# Designing an antibody against the THUMP domain of rRNA methyltransferase K/L

A histidine stood on a helix in the middle of the site, offering a ring to lean on and nitrogens for hydrogen bonds. It belonged to our target, the THUMP domain of ribosomal RNA large subunit methyltransferase K/L from Aeromonas salmonicida.

The target sequence: IGYKACLWSRFASRIVLVLSEFQMNDDLDLYLGAHTIPWEEHFSGTSTIAVDFTGTNPAIRNTQYGALKIKDAIVDRFTKRGHVRPDVDKKAPDIRIMAHLGKGKANITLDL

The starting antibody Fv: VH: QVQLVQSGAEVKKPGSSVKVSCKASGGTDDFPFDSWVRQAPGQGLEYLGWIFVDYGLTKYNEKFKGRVTITADKSTSTAYMELSSLRSEDTAVYYCARSKQEPGFGPPLDYWGQGTMVTVSS VL: DVVMTQSPLSLPVTLGQPASISCRSSQSLLLSSGISALYWFQQRPGQSPRRLIYKASNRDSGVPDRFSGSGSGTDFTLKISRVEAEDVGVYYCMQNLFFPPTFGQGTKLEIK

This is the structural model for those sequences.
Amino acid sequence: IGYKACLWSRFASRIVLVLSEFQMNDDLDLYLGAHTIPWEEHFSGTSTIAVDFTGTNPAIRNTQYGALKIKDAIVDRFTKRGHVRPDVDKKAPDIRIMAHLGKGKANITLDL
Amino acid sequence: QVQLVQSGAEVKKPGSSVKVSCKASGGTDDFPFDSWVRQAPGQGLEYLGWIFVDYGLTKYNEKFKGRVTITADKSTSTAYMELSSLRSEDTAVYYCARSKQEPGFGPPLDYWGQGTMVTVSS
Amino acid sequence: DVVMTQSPLSLPVTLGQPASISCRSSQSLLLSSGISALYWFQQRPGQSPRRLIYKASNRDSGVPDRFSGSGSGTDFTLKISRVEAEDVGVYYCMQNLFFPPTFGQGTKLEIK
Repeated sequence: IGYKACLWSRFASRIVLVLSEFQMNDDLDLYLGAHTIPWEEHFSGTSTIAVDFTGTNPAIRNTQYGALKIKDAIVDRFTKRGHVRPDVDKKAPDIRIMAHLGKGKANITLDL
Repeated sequence: QVQLVQSGAEVKKPGSSVKVSCKASGGTDDFPFDSWVRQAPGQGLEYLGWIFVDYGLTKYNEKFKGRVTITADKSTSTAYMELSSLRSEDTAVYYCARSKQEPGFGPPLDYWGQGTMVTVSS
Repeated sequence: DVVMTQSPLSLPVTLGQPASISCRSSQSLLLSSGISALYWFQQRPGQSPRRLIYKASNRDSGVPDRFSGSGSGTDFTLKISRVEAEDVGVYYCMQNLFFPPTFGQGTKLEIK
């Protein structure tokens, strides 16, 4: 789909899909930014997910909180659209979401 | 096309409150932000805050935090802005505007209501 | 708050002649995507504002092609290639990268 801005991972020939990059100052911005992503176009609500979150700032002081905000945005998006919401499986998810917070920006990618 | 119809003009005394309504029609699902902007007579535009109507999340300009409250009723597609402790300098036309949700941006104010004149006089 | 400065504040123009309005932001409005979070609005006498240009250079639907926006980062321009009678009004630039969104002072365009 949106692979024009995708970076070819040099590690183990891995390909990731950059879903969104956006400026943010606080947890509300993170949630709303993640909520804009059309998650339902990328995977089914019957899939299991895991969110890997790195980076911190004053408003998001630990990565578990950041991961939770993104997971909430995903679940809320599926629910709003009338879909079955995805369950979390930290060990063996069907879909892995990676998020990085740095320099006032959030970068959200999907591991293919 | 989204259309926004606001409640009628109001005359208020200092110290009172005003509540302006904004009824949305058309394809409103794609425009979940309801923003409020005011314009004092002969002056420019000043942003008050927004509500994300889907979940009732709000954000207010700190200048007005404590005096402004924005709410929404999804069943009637109507948003409300209430401004309390009115002063003469709050005399203005109050506009609602609906916006798309776009990551990394605030509301871009896609569609505007007709405006509601609020006059605060002693 | 980000200060938006417009020039000129009063712009008398002869019908059929071009008009140009400058807008300067106290902070860069440039996102990593290359998009600038800058918008232009027209307010005709007695009417509510109407958005003309989004993201610095994109015309909204129904806006005549004599209107064009340009610029990036901190310096932006709205041009009207040939001014018509219905173009009379006040023009505002706005930024929405930083909360709260802020507007320029307005430029009053009038026919000589």

Residues were numbered sequentially along each chain, not by an antibody scheme. All structures and binding effects here were computed, and none was tested at the bench.

At the start, that histidine, target H35, met heavy F52, Y55 and Q101. Nearby lay the target's hydrophobic L28, Y31 and L32, its acidic D26 and D29, and its basic K80.

## Trial 1: heavy Q101E and P108G

Heavy Q101, in CDR-H3, hydrogen-bonded to target H35 and the L32 backbone and rested against T36. Heavy P108 had no lasting target contact. Together, the mutations appeared beneficial to predicted binding, and both were kept.

The glutamate still bonded to target H35 and added salt bridges to R77 and K80. Charge pairing was the likely gain, although the glycine could have helped by changing the loop's flexibility.

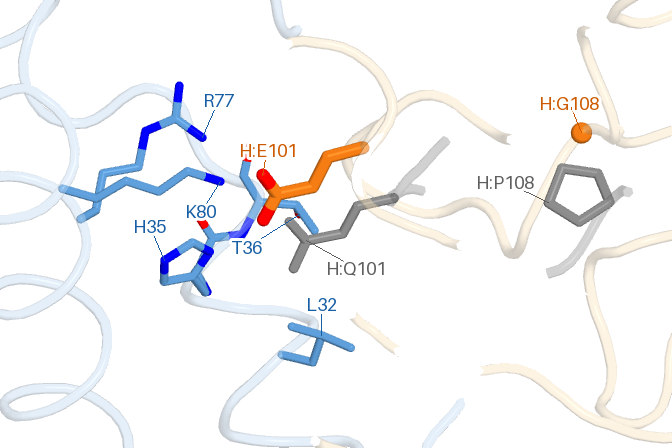
Heavy Q101E and P108G near target L32, H35, T36, R77 and K80, with old side chains gray, new ones orange and target residues blue. Throughout, dashed lines are the polar contacts of just the one model drawn; the description keeps to bonds found in a majority of the models.

## Trial 2: heavy Y55L and light L97S

Heavy Y55, in CDR-H2, lay against target H35 and hydrogen-bonded to it, while light L97, in CDR-L3, touched target Q23. With these mutations, the binder was expected to bind much less tightly than the best design so far.

No reliable complex emerged. Leucine could not supply tyrosine's hydrogen bond and serine offered less packing surface, so either might have been responsible.

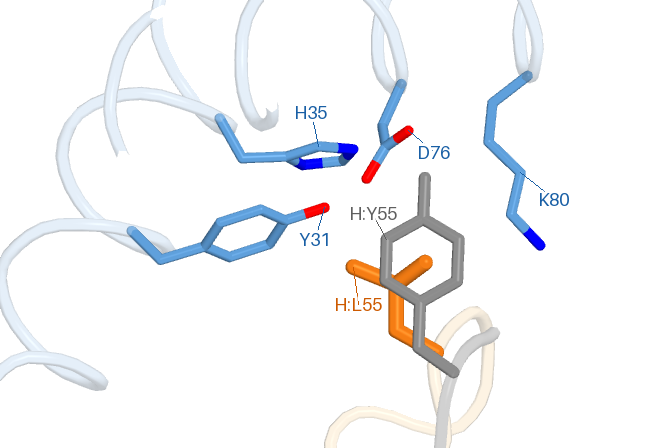
Heavy Y55L with target Y31, H35, D76 and K80.

## Trial 3: heavy E101K

This mutation reversed the charge that paired with target R77 and K80. The quick verdict from the prediction: it seemed to hurt binding badly.

The antibody could not be placed with confidence. Presumably the basic patch that suited glutamate repelled lysine.

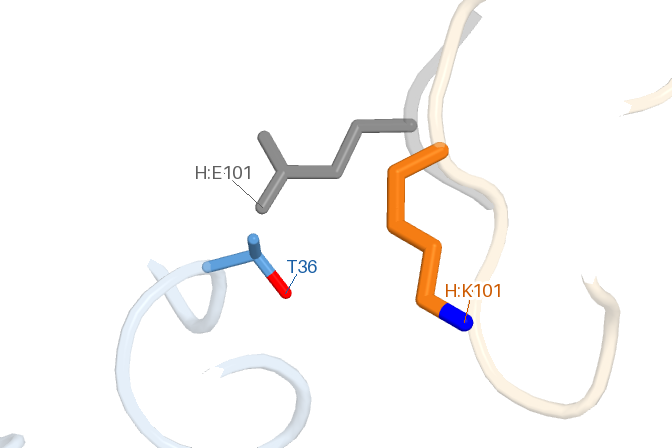
Heavy E101K near target T36, with the old binder laid onto the new pose.

## Trial 4: heavy E101Q and D110E

Here heavy E101, the partner of target H35, T36, R77 and K80, returned to glutamine, while heavy D110, without a stable target contact, became glutamate. Predicted binding strength seemed lower than for the best design so far.

The antibody shifted, and glutamine bonded to target H35, T36 and the L32 backbone but formed no salt bridges. Since heavy G108 remained, this suggested that the charge mattered, though D110E clouded the comparison.

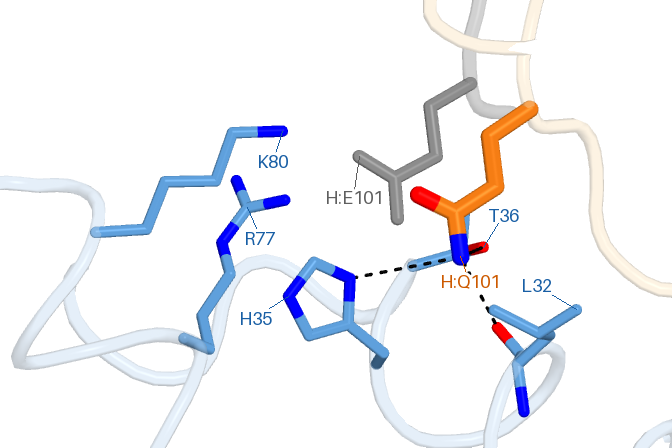
Heavy E101Q with target L32, H35, T36, R77 and K80.

## Trial 5: light L31K

Over in CDR-L1, light L31 only grazed target E21. Changing it to lysine appeared strongly beneficial to modeled binding, and the mutation was carried forward.

The lysine hydrogen-bonded to the backbone of target E21, light S32 gained a backbone hydrogen bond with that same residue, and heavy Y55 settled against target Y31. A long, positively charged donor probably suited this acidic stretch of strand better than a hydrocarbon did.

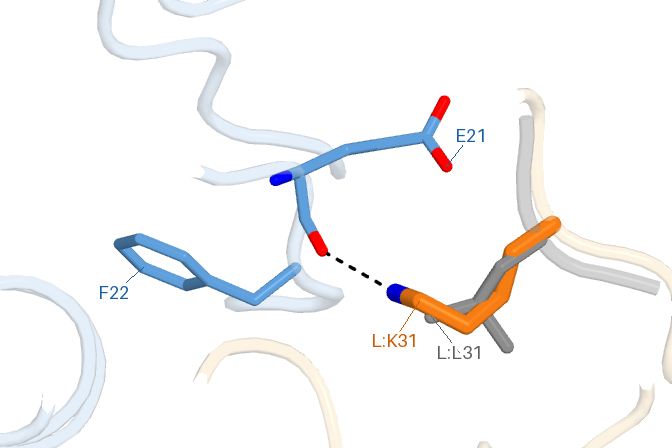
Light L31K beside target E21 and F22.

## Trial 6: heavy Y55N and light S32H

Heavy Y55 now touched target Y31 and bonded to H35, while light S32 bonded to target E21. With both replaced, the binder was expected to bind far less tightly.

There was no trustworthy pose to inspect. Asparagine may have been too short to stand in for tyrosine, or histidine too bulky beside the strand.

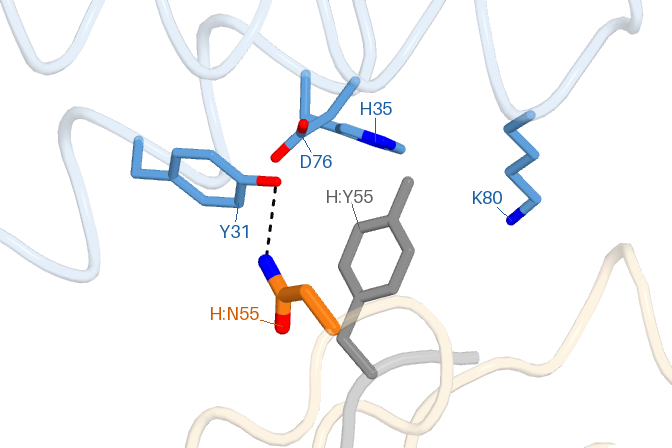
Heavy Y55N with target Y31, H35, D76 and K80.

## Trial 7: heavy P103I and light S33N

Heavy P103, in CDR-H3, sat against target G2 and T36, and light S33 against target K4. In short, the pair seemed to hurt predicted binding severely.

The binding geometry was again uncertain. Removing proline might have loosened the loop, but this trial could not separate the mutations.

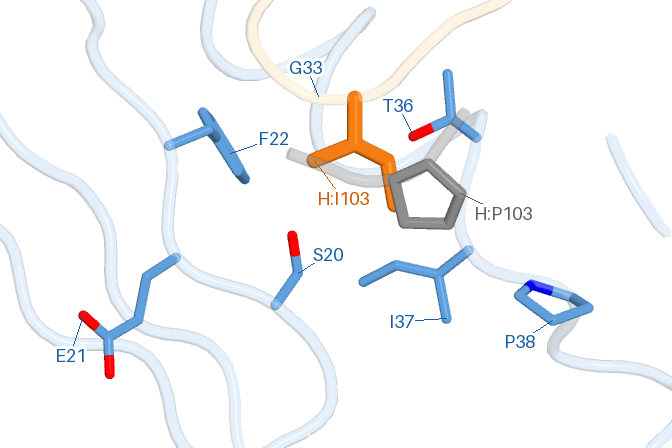
Heavy P103I among target S20, F22, T36, I37 and P38.

## Trial 8: heavy E101Q and P103I

Heavy E101 bonded to target H35 and paired with R77, and both it and heavy P103 touched target T36. Computed binding strength for this variant seemed far below that of the best design so far.

Glutamine kept the bond to target H35 without the salt bridge, and isoleucine lay against target T36 and I37. Heavy G104 lost its backbone hydrogen bond with target S20. Lost charge and an altered loop were both plausible causes.

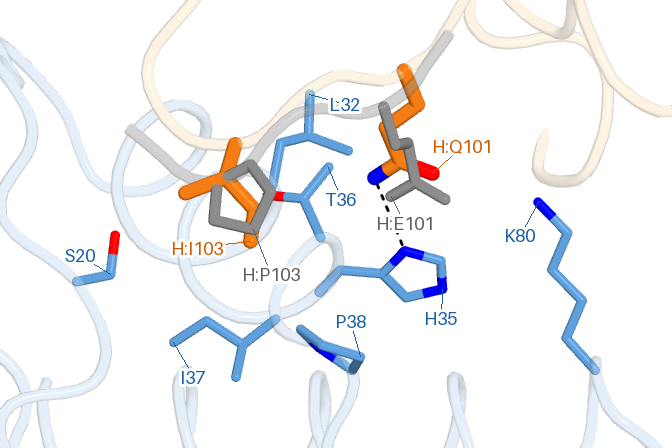
Heavy E101Q and P103I with target S20, H35, T36, I37 and K80.

## Trial 9: heavy D54Y and light S33N

Heavy D54, in CDR-H2, formed a salt bridge with target K80, and light S33 touched target K4. The mutations appeared slightly beneficial to predicted binding, and both joined the best design so far.

The tyrosine leaned on target H35 and K80, while the asparagine made no persistent contact. Ring packing may have repaid the lost salt bridge, though neither mutation could claim the gain alone. Tolerance of light S33N here also pointed toward heavy P103I as the trouble in trial 7.

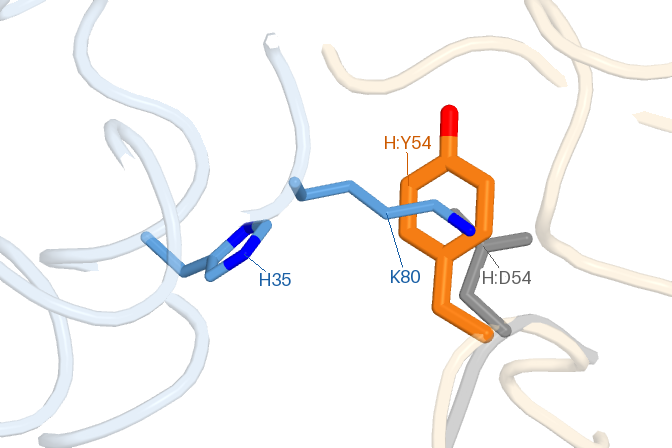
Heavy D54Y beside target H35 and K80.

## Trial 10: light K31F

Phenylalanine replaced the lysine that bonded to the backbone of target E21. With this mutation, the binder was expected to bind much less tightly.

The ring touched target E21, F22, Q23 and K105, but the lysine's hydrogen bond vanished, as did the backbone bonds involving light S32 and heavy G104. Heavy E101 also lost target R77. Broader contact apparently could not replace these polar interactions.

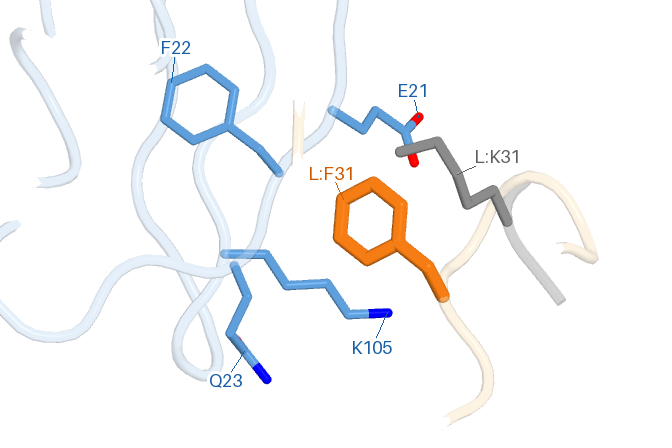
Light K31F with target E21, F22, Q23 and K105.

## Trial 11: heavy Y55K

Heavy Y55 nestled against target Y31 and H35, hydrogen-bonding to H35 and the D76 backbone. The short answer for lysine: it seemed to hurt modeled binding greatly.

It made a salt bridge with target D76, but the tyrosine's contacts disappeared and heavy Y54 came away from target H35. An ion pair was probably poor compensation for a ring that both packed and bonded.

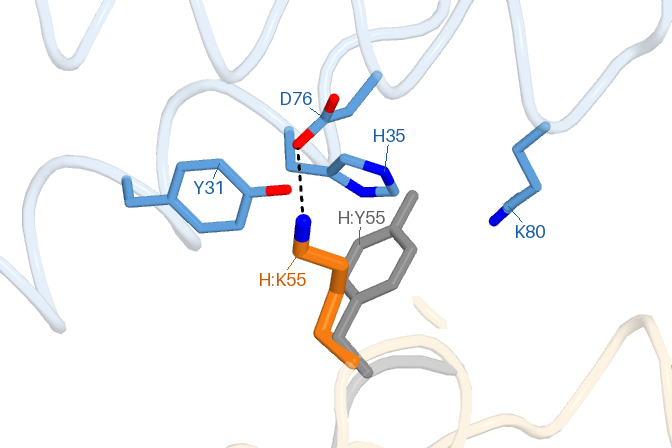
Heavy Y55K with target Y31, H35, D76 and K80.

## Trial 12: heavy L57Y

Heavy L57, in CDR-H2, covered target L28 and Y31. Predicted binding strength with tyrosine there seemed lower than for the best design so far.

The new ring touched the same residues, while heavy Y55 traded packing against target Y31 for D76. The extra bulk may have nudged that neighbor, although the contacts explained little else.

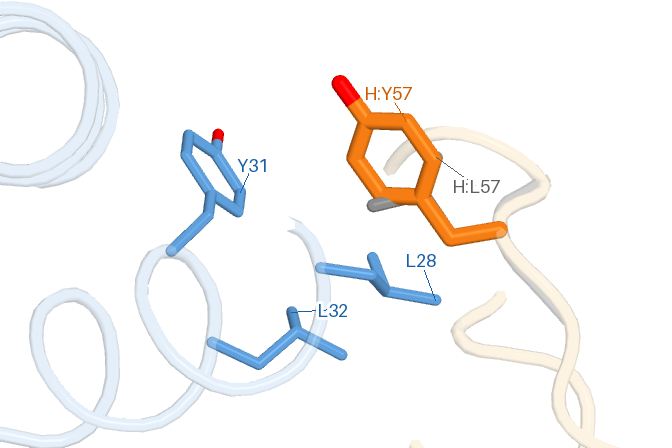
Heavy L57Y beside target L28, Y31 and L32.

## Trial 13: heavy K59N and light K31Y

Heavy K59, in CDR-H2, paired with target D29, and light K31 bonded to the backbone of target E21. Replacing both appeared highly detrimental to computed binding.

No dependable arrangement was found. Each mutation removed a positive charge near an acidic target residue, so either could have contributed.

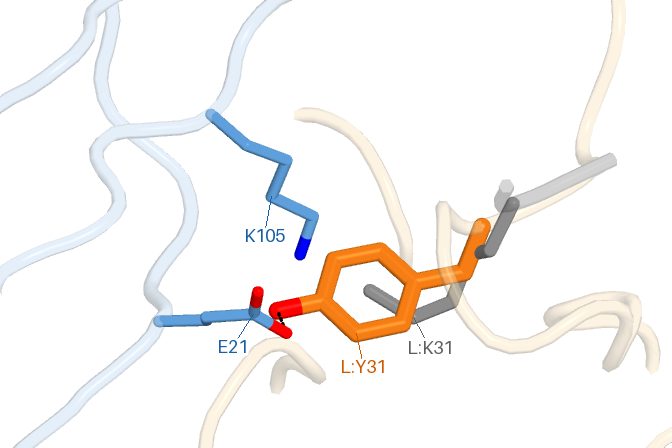
Light K31Y near target E21 and K105, with the old binder laid onto the new pose.

## Trial 14: heavy Y55V and P103S

Heavy Y55 engaged target Y31, H35 and D76, and heavy P103 rested on target T36. With valine and serine in their places, the binder was expected to bind far less tightly.

Valine scarcely reached target Y31 and D76. Serine bonded to target S20 and T36, but heavy G104 lost target S20 and heavy E101 lost target R77. The missing ring, a looser loop or both may have outweighed the new bonds.

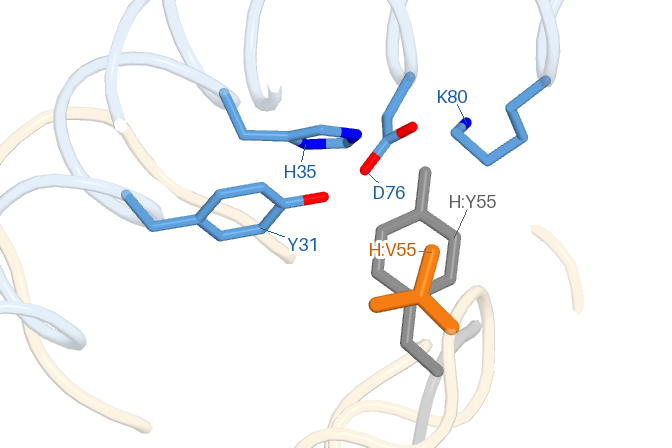
Heavy Y55V with target Y31, H35, D76 and K80.

## Trial 15: light K31L

The original leucine returned in place of the lysine bonded to the backbone of target E21. In brief, this seemed to hurt predicted binding sharply.

Leucine only brushed target E21, and heavy Y54, Y55 and G104 each lost contacts. As with phenylalanine, the effects reached the heavy chain, suggesting that the lysine helped seat the whole antibody.

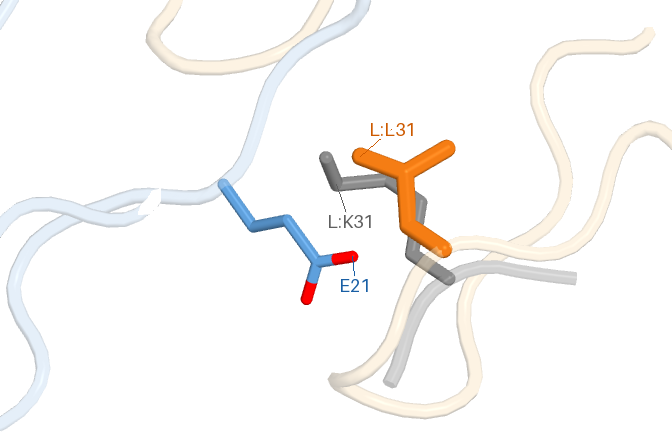
Light K31L beside target E21.

## Trial 16: heavy Y54N

Asparagine replaced the tyrosine lying against target H35 and K80. Modeled binding strength seemed far lower than for the best design so far.

The asparagine hardly reached target K80. This position apparently needed some hold on the target, through aspartate's charge or tyrosine's ring, and asparagine offered neither.

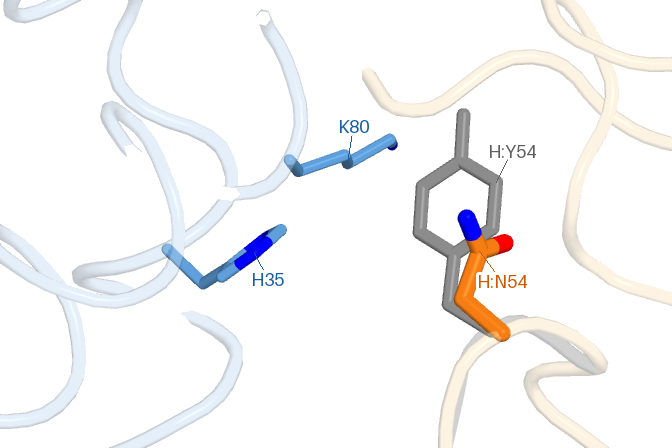
Heavy Y54N beside target H35 and K80.

## What this target wanted from a binder

The best design overall came from trial 9 and carried heavy D54Y, Q101E and P108G with light L31K and S33N. It was predicted to bind far better than the starting antibody, with a confidently modeled interface.

Its sequence: VH: QVQLVQSGAEVKKPGSSVKVSCKASGGTDDFPFDSWVRQAPGQGLEYLGWIFVYYGLTKYNEKFKGRVTITADKSTSTAYMELSSLRSEDTAVYYCARSKEEPGFGPGLDYWGQGTMVTVSS VL: DVVMTQSPLSLPVTLGQPASISCRSSQSLLKSNGISALYWFQQRPGQSPRRLIYKASNRDSGVPDRFSGSGSGTDFTLKISRVEAEDVGVYYCMQNLFFPPTFGQGTKLEIK

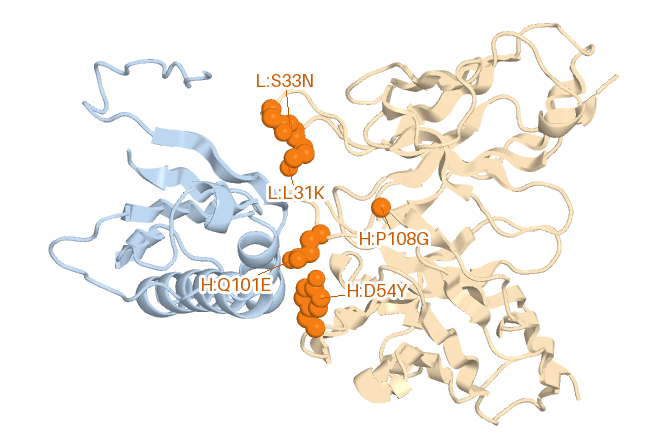
The whole final complex, with the target pale blue, the binder pale orange and side chains that differ from the start as orange spheres.

The predictions favored aromatic rings around target H35: phenylalanine at heavy 52 and tyrosines at heavy 54 and 55, with Y55 also supplying hydrogen bonds. They favored glutamate at heavy 101, which finally paired with target R77 and R81. The clearest single gain was lysine at light 31, which joined light S32 in bonding to target E21.

Leucine at heavy 57 suited target L28 and Y31 better than tyrosine did. Proline at heavy 103, lysine at heavy 59, serine at light 32 and leucine at light 97 looked worth keeping, though each was changed only alongside another mutation.

The predictions argued against a positive charge at heavy 101, losing the ring at heavy 55, a short neutral amide at heavy 54, and hydrophobic side chains at light 31. New contacts generally did not pay when they cost the existing hold on the target's histidine or its neighboring strand.